The target was a glutaredoxin family protein from a Spirochaetales bacterium, possibly a single domain of a longer chain. The binder was a nanobody, numbered here sequentially along its chain. All structures and binding effects described below were computational estimates and would require experimental confirmation.

Target sequence: MIDRAYFDRSGATEGDPKVYLYALSDCEHCRAGMAYLDAHRIPYRYVYVDQLPPEVRINFKKEVGRRFYRNLLFPMLELPNGELLFGFEEPIWREKLDLPSL

Starting nanobody sequence: QVQLQESGGGLVQPGGSLRLSCAASGSSISFYILGWYRQAPGKQREQVATINILDQTRYADSVKGRFTISRDNAKNTVYLQMNSLKPEDTAVYYCNARNTLDDGSITNSWGQGTQVTVSS

Here is the predicted structure of the unmutated complex.
Amino acid sequence: MIDRAYFDRSGATEGDPKVYLYALSDCEHCRAGMAYLDAHRIPYRYVYVDQLPPEVRINFKKEVGRRFYRNLLFPMLELPNGELLFGFEEPIWREKLDLPSL
Amino acid sequence: QVQLQESGGGLVQPGGSLRLSCAASGSSISFYILGWYRQAPGKQREQVATINILDQTRYADSVKGRFTISRDNAKNTVYLQMNSLKPEDTAVYYCNARNTLDDGSITNSWGQGTQVTVSS
Repeated sequence: MIDRAYFDRSGATEGDPKVYLYALSDCEHCRAGMAYLDAHRIPYRYVYVDQLPPEVRINFKKEVGRRFYRNLLFPMLELPNGELLFGFEEPIWREKLDLPSL
Repeated sequence: QVQLQESGGGLVQPGGSLRLSCAASGSSISFYILGWYRQAPGKQREQVATINILDQTRYADSVKGRFTISRDNAKNTVYLQMNSLKPEDTAVYYCNARNTLDDGSITNSWGQGTQVTVSS
């Protein structure tokens, strides 16, 4: 996936990141996903993929296609077990992570 | 498909402690929401404790402060430490592994259960 050194931004909750978020800098669904993680007090790091060098973006898209057989759909959430969630859908994130209703 | 085997149940006096273990095979527990459930005779199965993929835990009100769920991914094992046991904790305890698949469907795998009896 993308080198962890690019994940220089953090969510609102302090601590070692539990998840990594792939975002675009102008993306309403990405902001919604971040707000959801913050509301659940989940520490995370994130990167704006649209601000990465072109070769890094191209290689990332190829790797996602190879490993997951999917096109990019932002935001993407990388779980500690290496799974990747495509797009922010609150019911999907809630069920996958066993999170309480807010 | 993950397979689960519980152990560590038995007879214990009120105020005592037990540690249940659930050994998993066939898949890594790192992919699952893991849980302990219990069923007393004539009652519905109830959730006791869960631990999610992020190591966040949830407990039934009746066991908070007394029971602790944990997992060891390296040993592929989930645990339930039960302290300050009461007669009302008497039940068969089941280990559960839950996963949400890519199509949104939910899978559950269950162990066979282990009996815990709290009696003087």

The site on the target included a helical stretch bearing Glu95, Lys96 and Leu97, followed by Asp98 in a loop. Nearby lay Asn81 and Glu83, and a patch formed by Lys18, Val19, His40, Arg41, Ile42 and Pro80. Each candidate was made by substitution in the nanobody and compared with the baseline, the best design up to that point.

The first candidate combined F31P in CDR1 with L54V in CDR2. Phe31 had rested against target Asn81 and Glu83, while Leu54 had contacted target Lys18, Val19, Ile42, Pro80 and Leu97, with a backbone hydrogen bond to Lys18. Applied to the starting design, the pair was predicted to disfavor binding strongly. Pro31 retained only Asn81, and Val54 only its packing on Lys18 and Ile42. The smaller side chains probably covered too little surface, despite new contacts elsewhere.

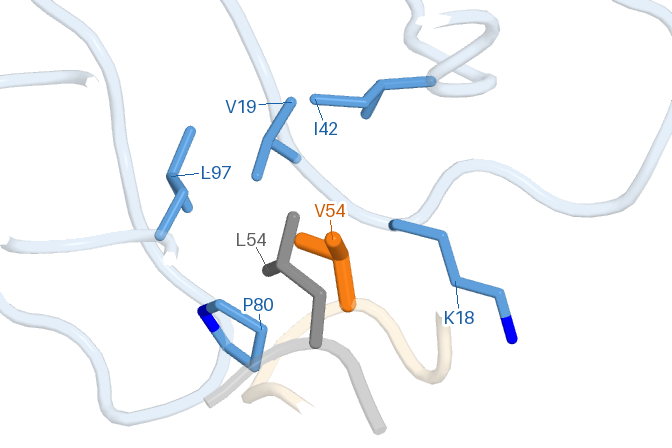
L54V beside target Lys18, Val19, Ile42, Pro80 and Leu97, with the old side chain gray, the new one orange and target residues blue, as in all close-ups. Throughout, dashed lines are the polar contacts of just the one model drawn; the text follows the consensus of the predictions, so the two can differ.

N52D and R98M were tested next. Asn52 in CDR2 had packed against target Leu97 and hydrogen-bonded to its backbone, and Arg98 in CDR3 had formed salt bridges with target Glu95 and Asp98. The pair was predicted to be sharply affinity-reducing. No reliable bound arrangement emerged, plausibly because a positive charge was removed and a negative one added beside an acidic surface.

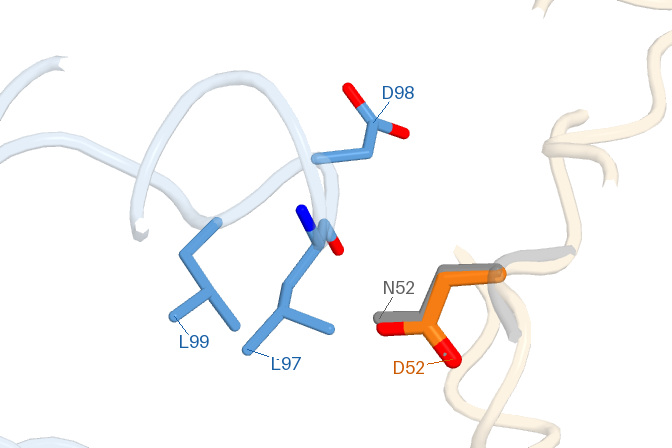
N52D, overlaid on the baseline pose, near target Leu97, Asp98 and Leu99.

Another candidate carried R58G and T100I. Arg58 in CDR2 had paired with target Asp98, and Thr100 in CDR3 had met target Lys96 through packing and a backbone hydrogen bond. Relative to the baseline, it was predicted to bind far worse. Ile100 preserved those contacts and added target Glu95, whereas Gly58 made no lasting contact. The missing salt bridge was the likelier cause, though it was not tested separately.

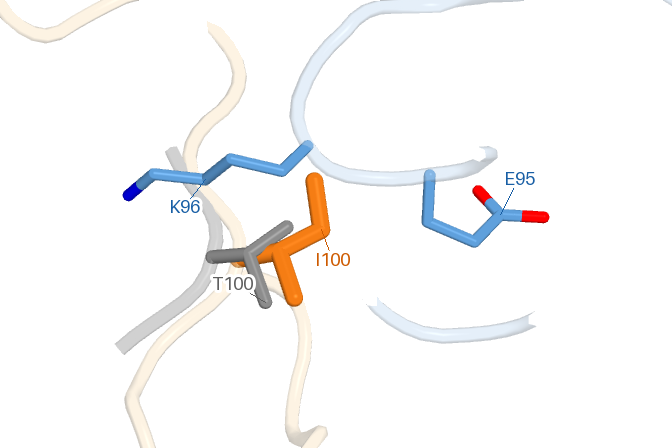
T100I beside target Glu95 and Lys96.

N99R and T100F altered adjacent CDR3 residues, both of which had hydrogen-bonded to target Lys96. In the model, they left the stability of the complex about unchanged. Arg99 formed a salt bridge with target Glu83, and Phe100 lay against Glu95 and Lys96 with its backbone bond intact. Weakened CDR2 contacts may have offset these gains, and the starting design remained the baseline.

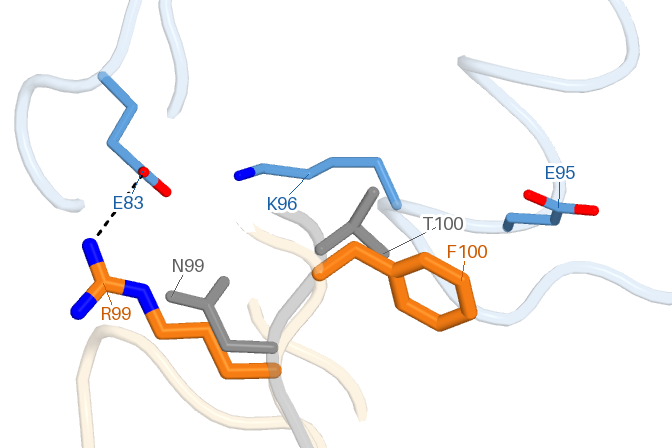
T100F and N99R with target Glu83, Glu95 and Lys96.

I33V was paired with Q56R. Ile33 in CDR1 had packed against target Asp98, and Gln56 in CDR2 had only grazed target His40, Ile42 and Leu99. The computed effect on binding was favorable, and this candidate became the baseline. Val33 kept its contact, while Arg56 lay against Ile42 and hydrogen-bonded to the backbone of target His40 and Arg41. Binder Asp55 also gained a salt bridge to target Lys18. Arginine's reach and hydrogen-bond donors probably suited this backbone, although valine may have contributed too.

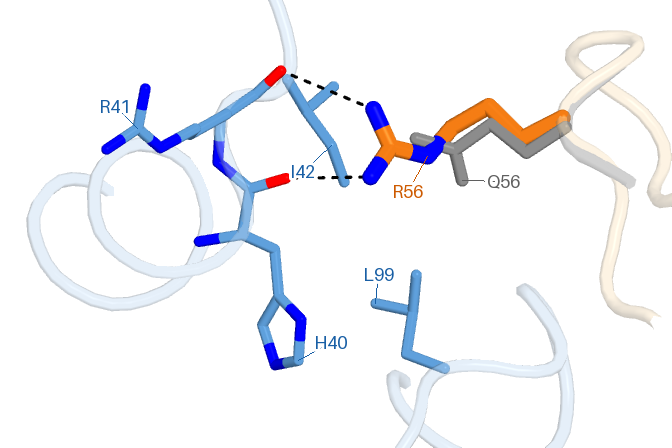
Q56R beside target His40, Arg41, Ile42 and Leu99.

The binder was then changed by R56D and R98K. Arg56 had held the contacts just described, and Arg98 had engaged the backbone of target Glu95 and the side chain of target Asp98. What followed was a severe predicted impairment, with no dependable placement on the target. Aspartate could not donate hydrogen bonds as Arg56 had, and lysine kept the charge of Arg98 without its broad guanidinium group; either might have been responsible.

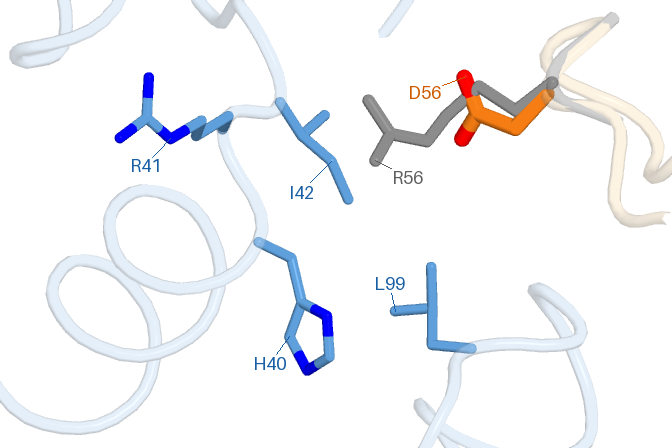
R56D, overlaid on the baseline pose, near target His40, Arg41, Ile42 and Leu99.

S30N and D102F followed. Ser30 in CDR1 had bonded to target Asn81 through its backbone, and Asp102 in CDR3 had only brushed target Arg70 and Ile92. Applied to the baseline, the pair appeared roughly binding-neutral in the model and was not retained. Asn30 kept the bond, which did not involve the side chain, and Phe102 remained peripheral. Some polar contacts made by CDR2 lapsed without evident net cost.

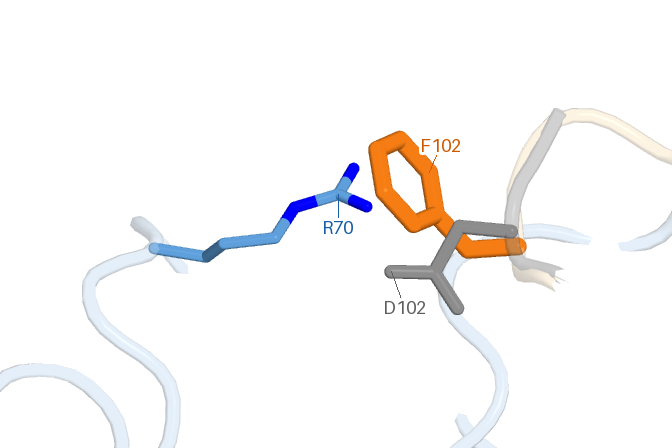
D102F near target Arg70.

D103S was examined alone, at a CDR3 residue that had made only glancing contact with target Ile92. It was predicted to be strongly affinity-reducing. Ser103 had no persistent contact, and binder Arg58 traded packing on target Pro100 for a bond to the backbone of target Asp98. These small changes did not explain the result; an effect on loop shape was one possibility.

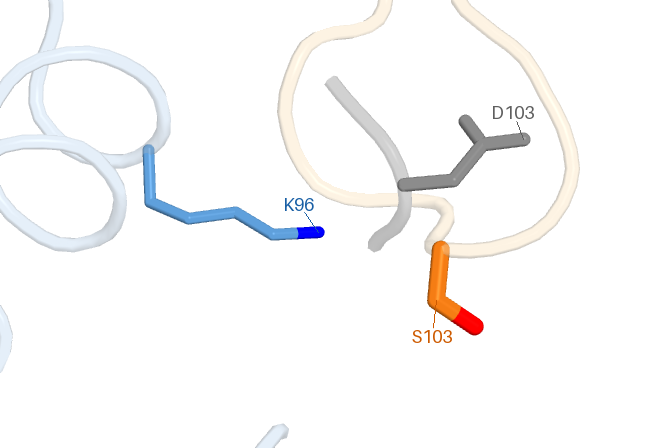
D103S near target Lys96, with the earlier binder overlaid on the new pose.

The next candidate joined R56N to I106R. Arg56 had engaged target His40, Arg41 and Ile42, and Ile106 in CDR3 had packed against target Glu95. Relative to the baseline, it was expected to bind much worse. Arg106 formed a salt bridge with Glu95, but Asn56 merely skimmed target Lys18, whose salt bridge with binder Asp55 disappeared. Asparagine was probably too short to replace arginine, and the new ion pair evidently did not compensate.

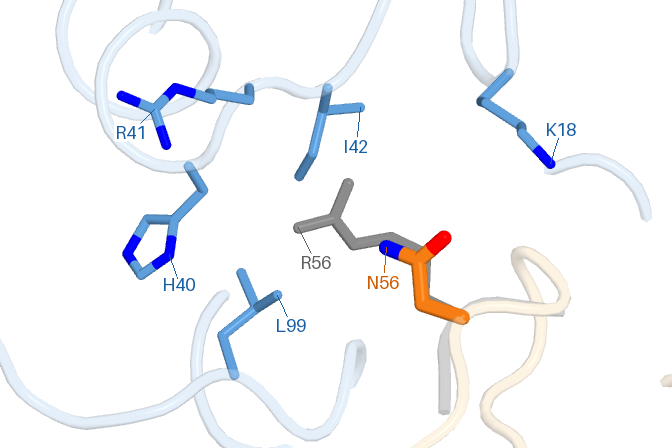
R56N with target Lys18, His40, Arg41, Ile42 and Leu99.

R98Y and G104I both lay in CDR3, where Arg98 had bonded to target Glu95 and Asp98 and Gly104 had sat at the fringe of target Ile92. The predicted outcome was a major destabilization of the complex, and the nanobody could not be placed with confidence. Tyrosine offered no charge to the acidic residues, and replacing glycine may also have strained the loop.

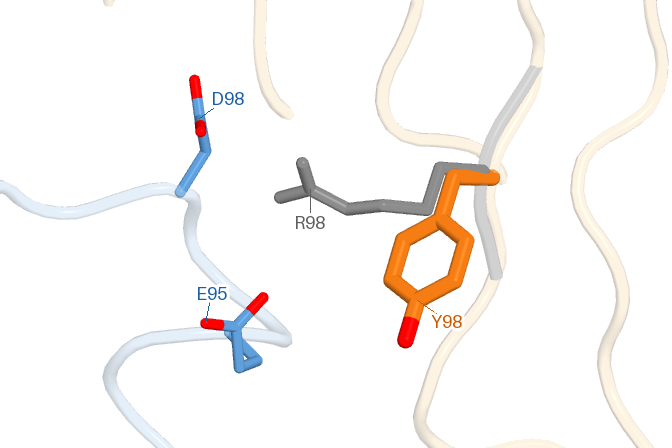
R98Y, overlaid on the baseline pose, near target Glu95 and Asp98.

S30T was combined with L54Y. Ser30 and Leu54 had made backbone hydrogen bonds to target Asn81 and Lys18, respectively, and Leu54 had nestled against target Val19, Pro80 and Leu97. The modelled effect on binding was highly detrimental, leaving no credible bound pose. Because position 30 had tolerated asparagine, the likelier explanation was that tyrosine was too bulky for the patch occupied by leucine.

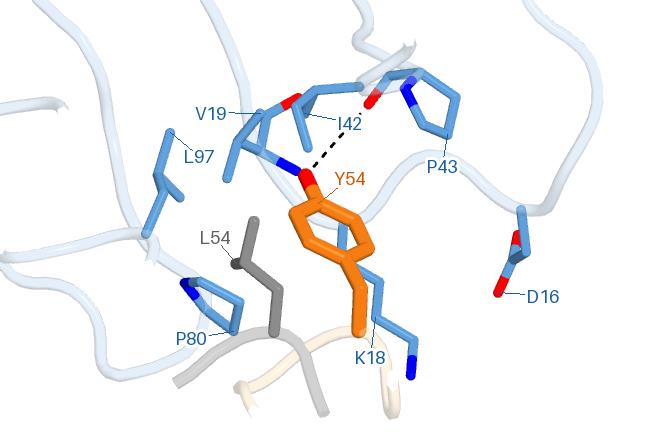
L54Y among target Asp16, Lys18, Val19, Ile42, Pro43, Pro80 and Leu97.

CDR1 was then changed by F31R and V33R. Phe31 had covered target Asn81 and Glu83, and Val33 had abutted target Asp98. Impaired binding was predicted. Arg31 and Arg33 formed salt bridges with Glu83 and Asp98, respectively, but binder Thr50 lost its hydrogen bond to Asp98, and Asn52 and Leu54 lost nonpolar contacts. Charge complementarity apparently did not make up for the disturbed fit.

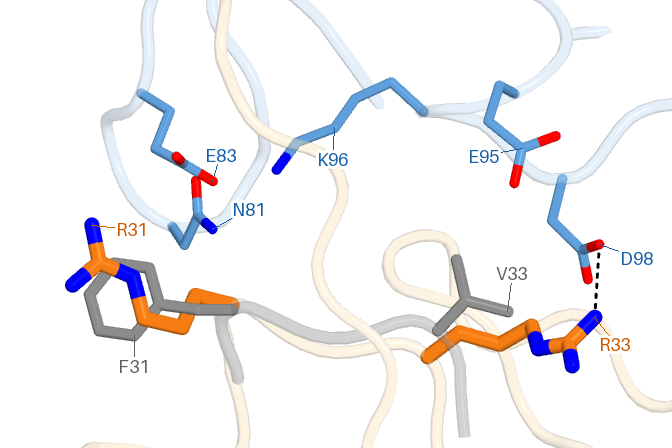
F31R and V33R with target Asn81, Glu83, Glu95, Lys96 and Asp98.

N99H and D102P were introduced together in CDR3. Asn99 had hydrogen-bonded to target Lys96, and Asp102 had lain at the margin near target Arg70 and Ile92. Applied to the baseline, the pair was predicted to favor binding, and both were carried forward. His99 hydrogen-bonded to target Glu83, while Pro102 scarcely reached Ile92. Histidine may have suited the carboxylate, and proline may have stiffened the loop. Since Arg99 had also reached Glu83 without a net gain, that contact could not be credited alone.

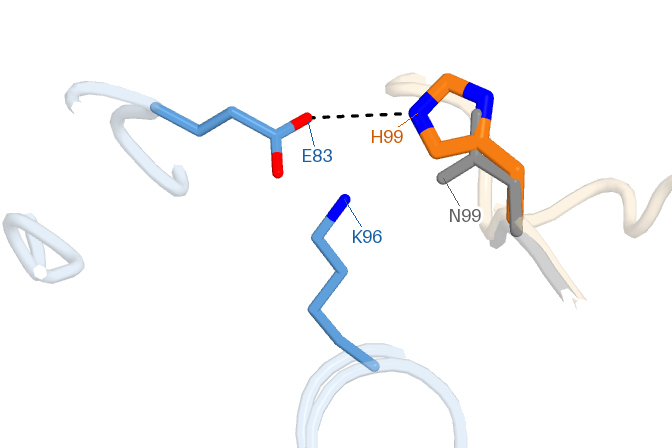
N99H between target Glu83 and Lys96.

F31T was tested with I106R, replacing residues that had packed against target Asn81 and Glu83, and against target Glu95, respectively. The pair was computed to be markedly affinity-reducing. Thr31 reached only Asn81, binder Ser30 lost its backbone bond to that residue, and Arg106 again paired with Glu95. The resemblance to the F31P candidate suggested that the aromatic ring helped seat CDR1, although lost packing at position 106 could also have mattered.

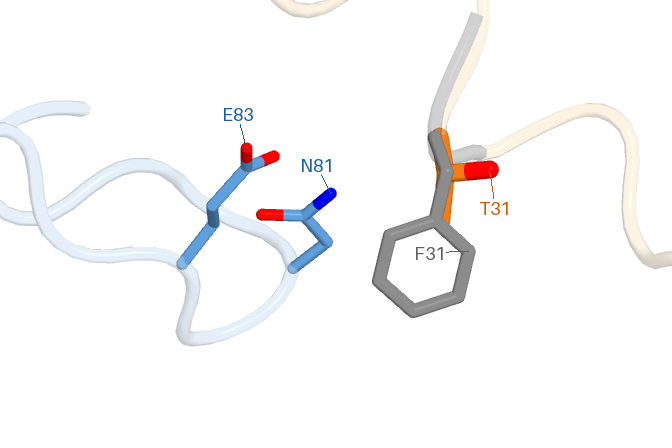
F31T beside target Asn81 and Glu83.

Another candidate contained V33N and R56H. Val33 had rested on target Asp98, and Arg56 had reached target His40, Arg41 and Ile42. Relative to the baseline, it was predicted to bind worse. Asn33 added hydrogen bonds to the backbone of target Glu95 and Lys96, but His56 made no sustained contact, and binder Thr50 lost its bond to Asp98. Histidine, like asparagine before it, probably lacked the reach needed at position 56.

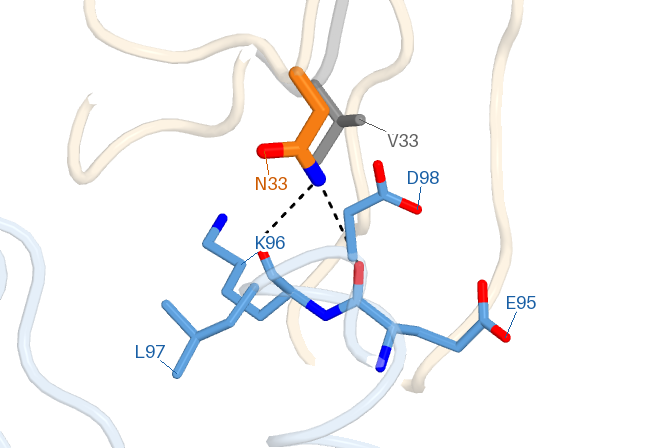
V33N with target Glu95, Lys96, Leu97 and Asp98.

V33L and I106S replaced side chains that had packed against target Asp98 and Glu95, respectively. The predicted outcome was a substantially less stable complex. Leu33 still touched Asp98, but Ser106 hardly reached Glu95. Binder Thr50 lost its bond to Asp98, and Asn52 and Ile53 no longer packed against target Leu97. Leucine may have displaced CDR2, while serine probably left Glu95 poorly covered.

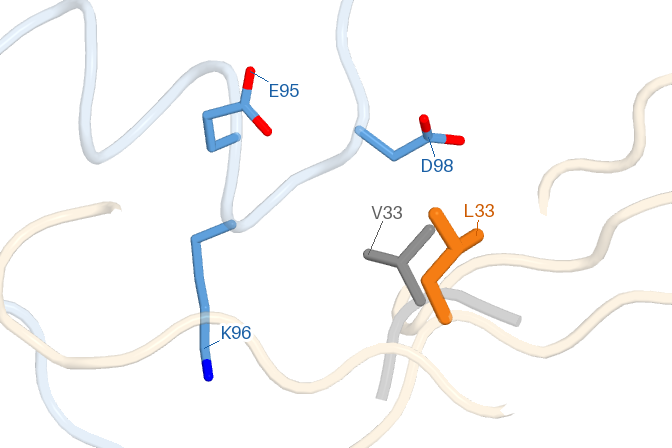
V33L beside target Glu95, Lys96 and Asp98.

R98A was made alone. Arg98 had formed salt bridges with target Glu95 and Asp98 and a hydrogen bond to the Glu95 backbone. The computed effect on binding was severely detrimental, and no trustworthy pose was obtained. This isolated the importance of the arginine and suggested that its loss could account for the earlier results with methionine, lysine and tyrosine at this position.

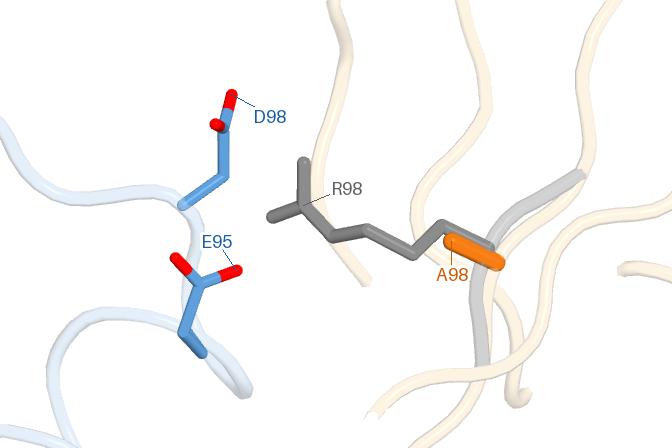
R98A, overlaid on the baseline pose, near target Glu95 and Asp98.

The binder was next changed by L101G, at a CDR3 position with no consistent target contact. What followed was a predicted enhancement of binding, and the candidate became the baseline. Gly101 likewise stayed clear of the target, so contacts did not explain the gain. Glycine may have eased the turn beside binder Pro102.

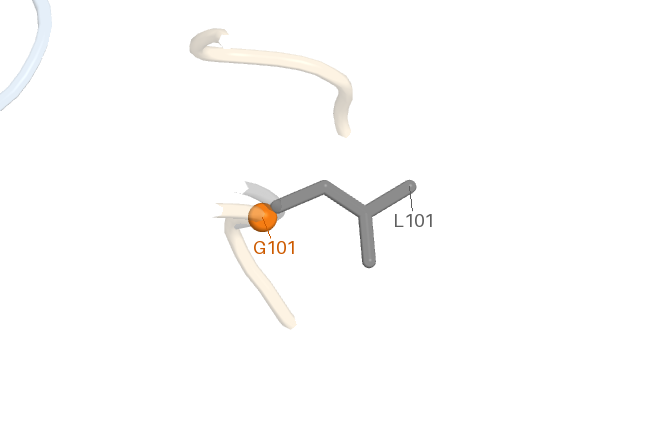
L101G, with no target residue close enough to be drawn.

V33E was paired with I106V. Val33 had lain against target Asp98, and Ile106 against target Glu95. Applied to the baseline, the pair was predicted to disfavor binding heavily, and the bound arrangement became uncertain. Glutamate was probably repelled by Asp98, while the shorter valine may have weakened packing on Glu95.

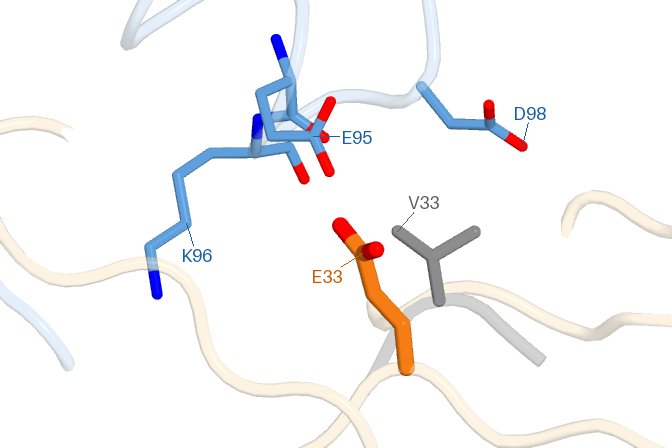
V33E near target Glu95, Lys96 and Asp98.

The best design overall was the L101G candidate, which also carried I33V, Q56R, N99H and D102P. It was predicted to bind far better than the starting nanobody, with a confidently modelled interface.

Final nanobody sequence: QVQLQESGGGLVQPGGSLRLSCAASGSSISFYVLGWYRQAPGKQREQVATINILDRTRYADSVKGRFTISRDNAKNTVYLQMNSLKPEDTAVYYCNARHTGPDGSITNSWGQGTQVTVSS

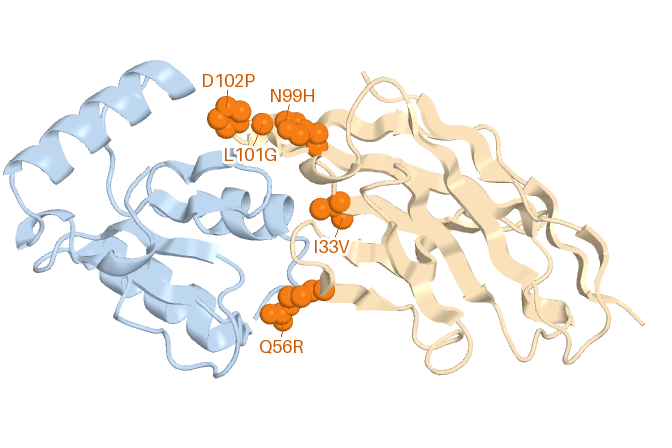
The final complex, with the target in pale blue, the binder in pale orange and side chains differing from the start as orange spheres.

Overall, the predictions favored a binder that met target Glu95 and Asp98 with Arg98, the best-supported requirement. Binder Arg58, Thr50 and a compact Val33 completed the contacts around Asp98, and Ile106 packed against Glu95. The nonpolar patch around target Val19, Ile42, Pro80 and Leu97 favored the medium-sized Leu54, with Ile53 and Asn52 alongside on Leu97. The backbone at target His40 suited the long donor Arg56. Target Asn81 and Glu83 suited the aromatic Phe31, with His99 bonding to Glu83, while binder positions 30 and 100 hydrogen-bonded through their backbones and seemed more tolerant. In the CDR3 turn, the predictions favored Gly101 and retention of Asp103, despite little or no target contact, together with Pro102.

The predictions argued against replacing Arg98, placing acidic side chains near target Asp98, shortening Arg56, resizing Leu54, or trading the packing of Phe31, Val33 or Ile106 for salt bridges. Most of these preferences came from paired substitutions and were less certain than those for positions 98, 101 and 103.